A site that sets carboxylates beside exposed hydrocarbon poses a chemical problem: a binder must cover the nonpolar groups without stripping water from charges it cannot pair. Such a site lay on a UPAR/Ly6 domain-containing protein from Strongyloidea nematodes, and the binder was a nanobody. All structures and binding effects described here were computed rather than measured.

The target sequence was: MKITFPALLQSIIVYSISSVTSLLDCYHGFVGRMQVSLEDDFIPVNETRVCAAYLCIKVVVHAGIDDDNVFQQGISSRCGYTGGDRAACSRIDGCTSISVYDGMTGNFSFCCCHTPNCNRATDGELESIYAETRRKKDVSMSSSSHLFYFSLLLIPPTLMLC

The starting nanobody was: DVQLVESGGGLVNPGGSLRLSCAASGRSLSDRIVGWFRQAPGKEREFVVAISGDDDINDAVSLEGRFTISRDNAKNTVYLQINSLRPEDTAVYYCASGSPSFWGGYRNPELYPYWGQGTLVTVSS

Residues were numbered sequentially along each chain, without an antibody numbering scheme. At the outset, the binder's Arg27 and Arg32, in CDR1, formed salt bridges with the target's loop residues Asp67 and Asp68. CDR3 supplied the other main contacts, notably with the target's strand residues Met34, Ile43, Glu47, Asp66 and Gln72. Each candidate was made by mutating the incumbent, the best design so far, and was compared with it.

Threonine in place of Asp56, in CDR2, likely made the binder neither tighter nor looser. The aspartate had only grazed the target's His28, and the threonine found no lasting partner. The charge at this peripheral position seemed to matter little, and the starting design remained the incumbent.

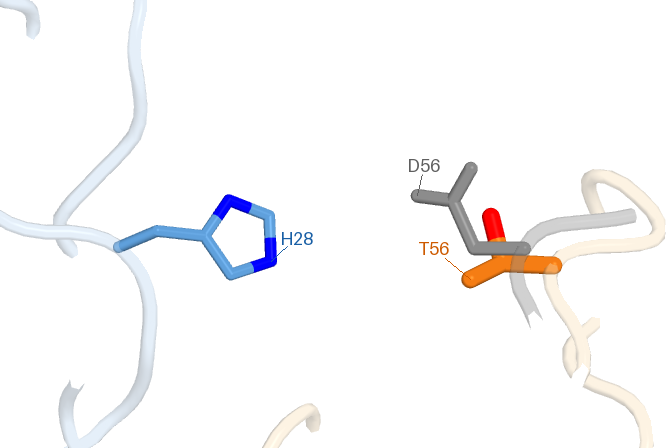
Threonine in place of Asp56 is shown with the target's His28, the old side chain in gray, the new one in orange and the target in blue. Dashes in these pictures mark polar contacts in a single prediction; the text follows the consensus of the predictions, so the two can differ.

The next candidate carried aspartate in place of Asn58 in CDR2, with asparagine in place of Ser101 and valine in place of Leu111 in CDR3. Predicted binding was down, and the mutations were discarded. Asn58 had scarcely reached the target's Arg49, but Ser101 had hydrogen-bonded to its Gln72 and Leu111 had rested on its Met34 and Ile43. The candidate could not be placed reliably, so a crowded asparagine or a too-short valine remained conjectures.

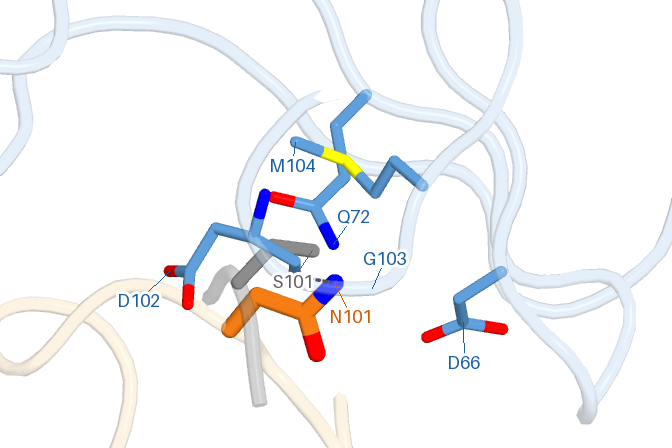
Asparagine in place of Ser101 is shown with the target's Asp66, Gln72, Asp102 and Met104.

With aspartate in place of Arg27, histidine in place of Trp103 and glutamate in place of Gly105, the complex was predicted to form less readily. No dependable binding geometry emerged, and the incumbent stood. Arg27 had paired with the target's Asp67 and Asp68, while Gly105, in CDR3, had lain near its Glu47, so both new carboxylates risked repulsion. Trp103's contact with the target's His28 was also at stake.

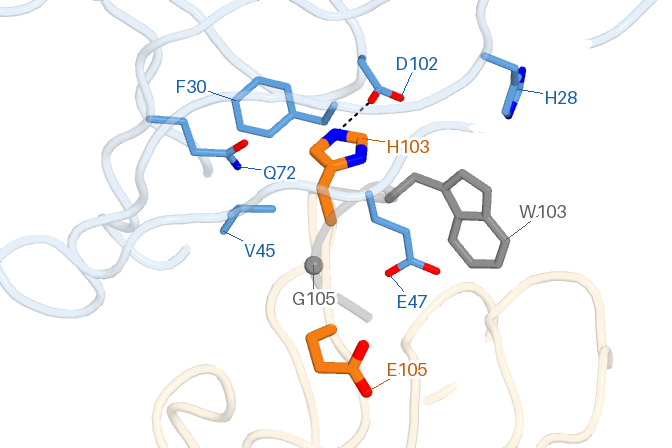
Histidine in place of Trp103 and glutamate in place of Gly105 are shown with the target's His28, Phe30, Val45 and Glu47.

Another candidate combined tyrosine in place of Phe102, phenylalanine in place of Arg107 and asparagine in place of Leu111, all in CDR3. It was expected to bind much worse and was rejected. Phe102 and Leu111 had both covered the target's Met34, and Arg107 had formed a salt bridge with its Glu47. Adding polar groups over a nonpolar surface while removing a paired charge was plausibly costly, although the new arrangement was uncertain.

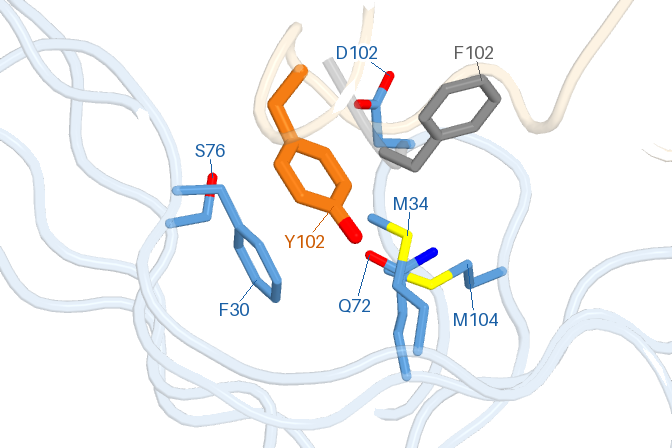
Tyrosine in place of Phe102, laid onto the earlier design's pose, is shown with the target's Phe30, Met34 and Gln72.

The candidate with leucine in place of Trp103 gained predicted affinity and became the incumbent. Tryptophan had leaned on the target's His28 and hydrogen-bonded to it. Leucine instead settled against the target's Phe30, Gln72, Ser76 and Met104, with a backbone hydrogen bond to Gln72. The smaller, branched side chain apparently fitted a partly nonpolar recess that the broad indole had not used. Elsewhere, the binder's Ser101 gained hydrogen bonds to the target's Asp66 and Gln72, while its Arg32 lost the salt bridge to Asp67 and its Tyr114 the hydrogen bond to Asp68.

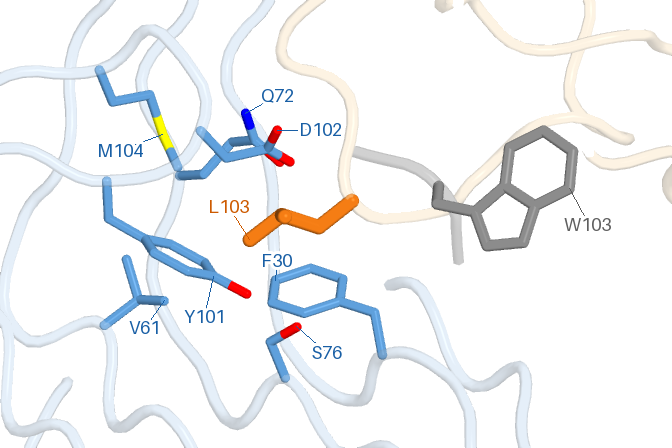
Leucine in place of Trp103 is shown with the target's Phe30, Gln72, Ser76 and Met104.

Asparagine in place of Ser99, glutamate in place of Leu103 and tyrosine in place of Gly105 likely made the binder far looser. The CDR3 candidate yielded no trustworthy complex and was dropped. In the incumbent, Ser99 hydrogen-bonded to the target's Asp66, and the backbone of Gly105 to its Glu47. Larger side chains might have disturbed either bond, and glutamate brought a charge to where leucine had met the target's Phe30 and Met104.

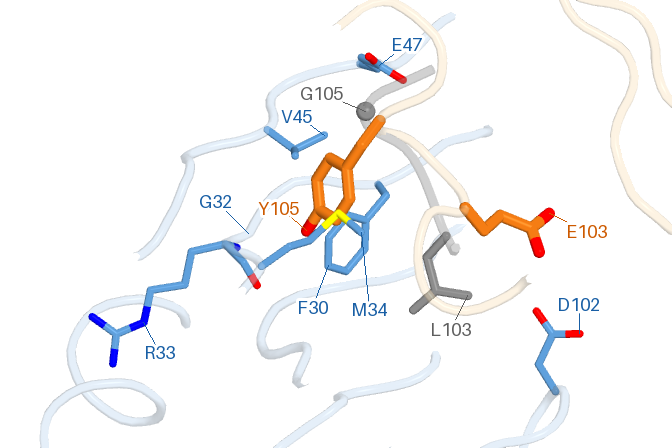
Glutamate in place of Leu103 and tyrosine in place of Gly105, laid onto the earlier design's pose, are shown with the target's Phe30, Met34 and Glu47.

For tryptophan in place of Leu103, serine in place of Arg107 and alanine in place of Leu111, computed binding was sharply down. The incumbent stayed, and the candidate's position on the target was unresolved. Arg107 by then had no stable partner, so suspicion fell on the lost leucines: one mutation undid the earlier gain, and the other shortened a side chain spanning the target's Met34, Val36 and Ile43.

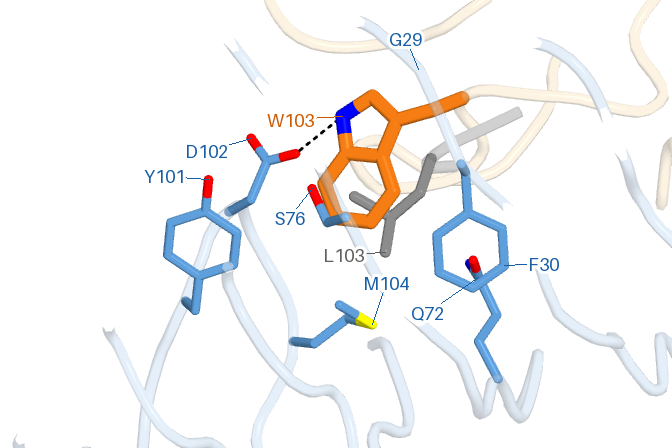
Tryptophan in place of Leu103 is shown with the target's Phe30, Gln72, Ser76 and Met104.

With alanine in place of Gly98, at the start of CDR3, the modelled complex formed more readily, and the mutation was carried forward. Glycine had made no persistent contact, and alanine only brushed the target's Asp68. The adjacent binder residue Ser99, however, exchanged its hydrogen bond to the target's Asp66 for bonds to Asp67 and Asp68, while Ser101 released Asp66. Because alanine restricts the backbone more than glycine does, it may have steadied the loop in a favorable shape.

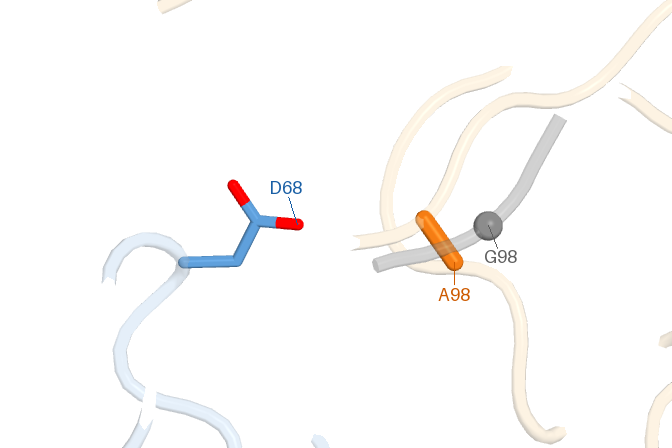
Alanine in place of Gly98 is shown with the target's Asp68.

The candidate with alanine in place of Leu111 was predicted to bind worse and was set aside. Leucine had bridged the target's Met34 and Ile43, whereas the methyl group reached only Met34. The binder's Ser101 and Leu103 also lost their backbone hydrogen bonds to the target's Gln72, suggesting that Leu111 helped hold the rest of CDR3 in position.

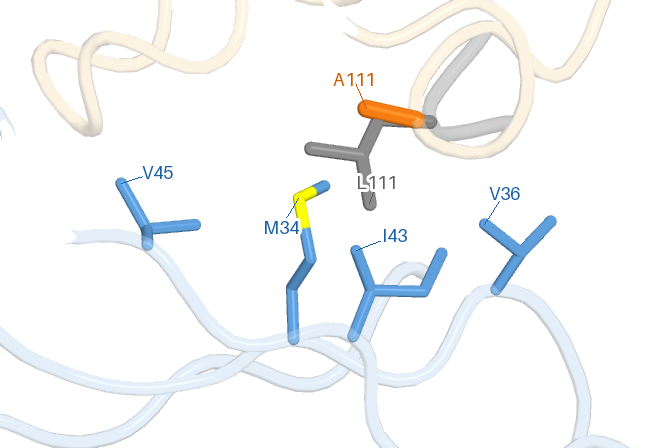
Alanine in place of Leu111 is shown with the target's Met34, Val36, Ile43 and Val45.

With proline in place of Leu103, phenylalanine in place of Gly104 and phenylalanine in place of Leu111, the binder lost much of its predicted affinity. No credible placement was found, and nothing was retained. Proline lacks an amide hydrogen and constrains the chain, which could have upset Leu103's backbone bond to the target's Gln72. Gly104 had lain close to the target's Phe30, Met34, Val45 and Glu47, perhaps too close to admit a ring.

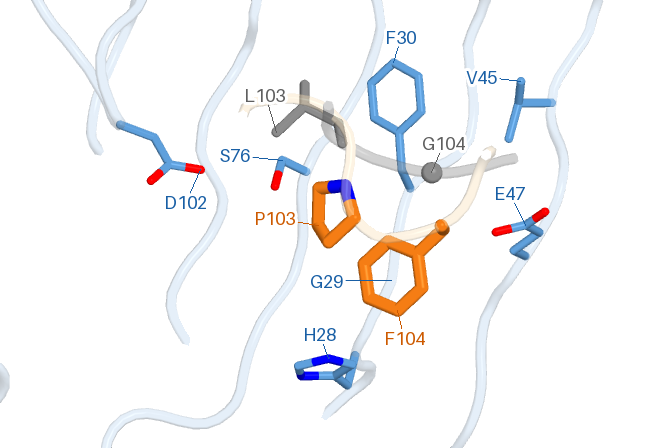
Proline in place of Leu103 and phenylalanine in place of Gly104, laid onto the earlier design's pose, are shown with the target's Phe30, Val45 and Glu47.

Alanine in place of Leu103 likely made the binder far looser, and the leucine was kept. Packing against the target's Phe30, Gln72 and Met104 gave way to glancing contact with its His28, Gly29 and Phe30. Backbone hydrogen bonds from the binder's position 103 to Gln72 and from its Gly105 to Glu47 also disappeared. Since this mutation stood alone, it implied that leucine's earlier advantage came from filling space, beyond simply being smaller than tryptophan.

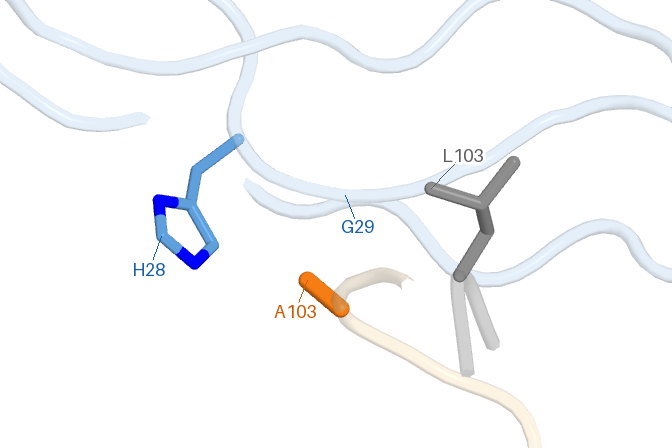
Alanine in place of Leu103 is shown with the target's His28 and Gly29, the old binder laid onto the new pose.

For glycine in place of Ser101, glycine in place of Leu103 and phenylalanine in place of Pro113, predicted binding was far down. This CDR3 candidate had no well-defined orientation and was rejected. It gave up Leu103's side chain, Ser101's hydrogen bond to the backbone of the target's Asp102, and the proline ring that had lain on the target's Asp68 and Val70. The loop probably also became more flexible.

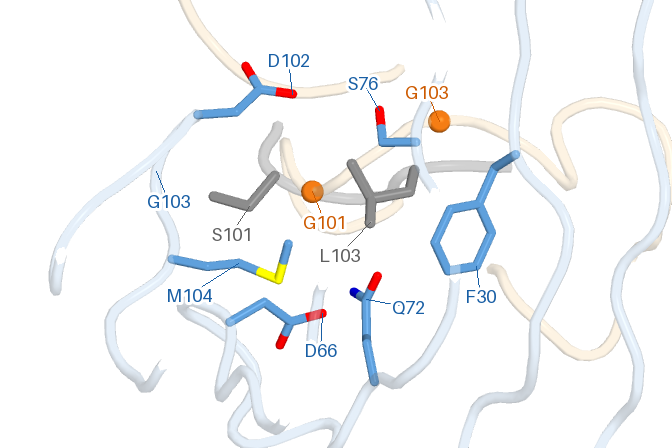
Glycines in place of Ser101 and Leu103 are shown with the target's Phe30, Gln72, Asp102 and Met104.

With lysine in place of Arg27, leucine in place of Phe102 and arginine in place of Glu110, the complex was computed to form more readily, and this candidate became the incumbent. Lysine did not maintain the salt bridge to the target's Asp68. In CDR3, Leu102 still met the target's Met34, and Arg110 its Ile43, so the contacts did not explain the gain. Reversing a negative charge might have suited the acidic site, but no mutation could be credited individually.

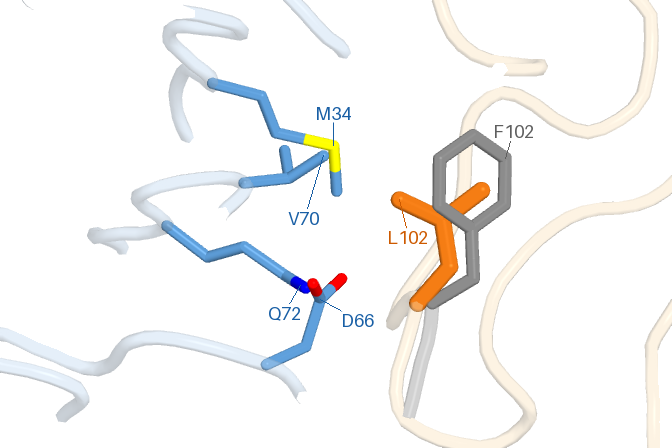
Leucine in place of Phe102 is shown with the target's Met34, Asp66, Val70 and Gln72.

The candidate with histidine in place of Ser99, asparagine in place of Leu103 and lysine in place of Arg110 was expected to bind worse and was not adopted. Lysine preserved the contact with the target's Ile43, but histidine lost serine's hydrogen bond to the target's Asp67. Asparagine, though near leucine in size, held no steady contact, and its polar amide probably suited the target's Phe30 and Met104 poorly.

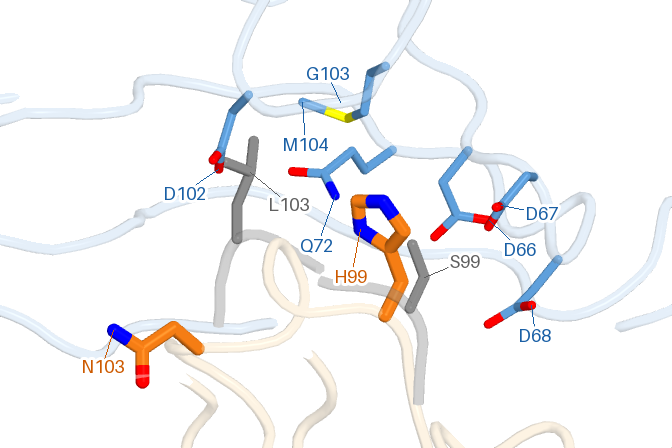
Histidine in place of Ser99 and asparagine in place of Leu103 are shown with the target's Asp66, Asp67, Asp68 and Met104.

With arginine in place of Lys27, the binder roughly kept its predicted affinity, and the incumbent retained lysine. The salt bridge to the target's Asp68 returned without evident benefit, perhaps because pairing barely repaid the cost of displacing water. This pointed to position 102, position 110 or both as the source of the earlier gain.

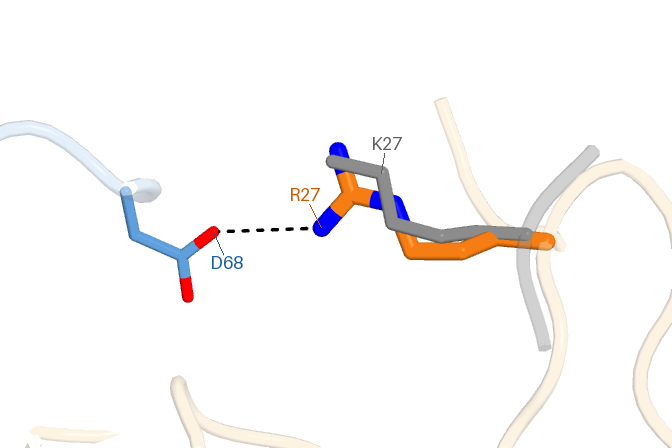
Arginine in place of Lys27 is shown with the target's Asp68.

Serine in place of Pro100, in CDR3, likely left the binder neither tighter nor looser, and the proline stayed. Proline had skimmed the target's Asp67 and Asp102, and serine skimmed only Asp102. The binder's Ser99 lost some packing against the target's Asp68, apparently at little cost.

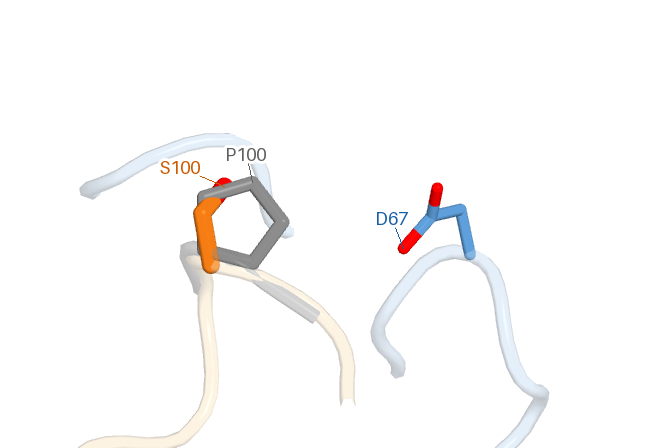
Serine in place of Pro100 is shown with the target's Asp67.

The best design overall therefore carried lysine in place of Arg27, alanine in place of Gly98, leucines in place of Phe102 and Trp103, and arginine in place of Glu110. It was predicted to bind far better than the starting nanobody, with a confidently modelled interface.

Its sequence was: DVQLVESGGGLVNPGGSLRLSCAASGKSLSDRIVGWFRQAPGKEREFVVAISGDDDINDAVSLEGRFTISRDNAKNTVYLQINSLRPEDTAVYYCASASPSLLGGYRNPRLYPYWGQGTLVTVSS

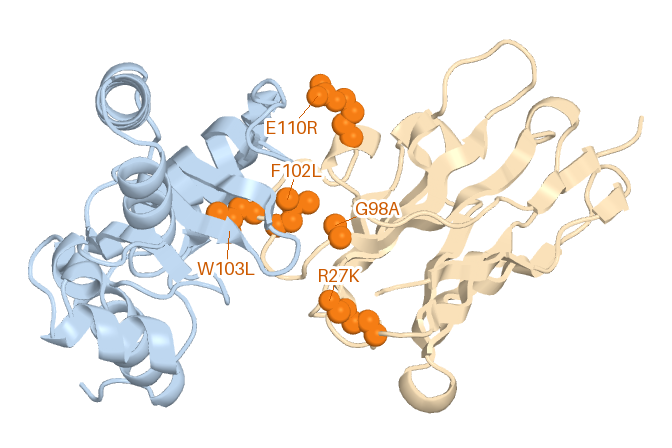
The whole final complex is shown with the target in pale blue, the binder in pale orange and the side chains that differ from the start as orange spheres.

For this target, the predictions favored a CDR3 anchored by medium-sized aliphatic side chains. The clearest preferences were the binder's Leu103, against the target's Phe30 and Met104, and its Leu111, across Met34 and Ile43. Alanine was favored over glycine at binder position 98, while Leu102 and Arg110 were supported only jointly. The binder's small Ser99, Ser101 and Gly105 supplied hydrogen bonds to the target's acidic loops, Gln72 and Glu47, and its Arg32 and Pro113 met Asp68, although none was tested alone. Binder positions 27, 56 and 100 tolerated the single mutations tried. The predictions argued against shortening Leu103 or Leu111 and against tryptophan at position 103. Less certainly, since the evidence came from combined mutations, they also disfavored polar residues at those anchors, large side chains in place of Gly104 or Gly105, and new negative charge facing the target's carboxylates.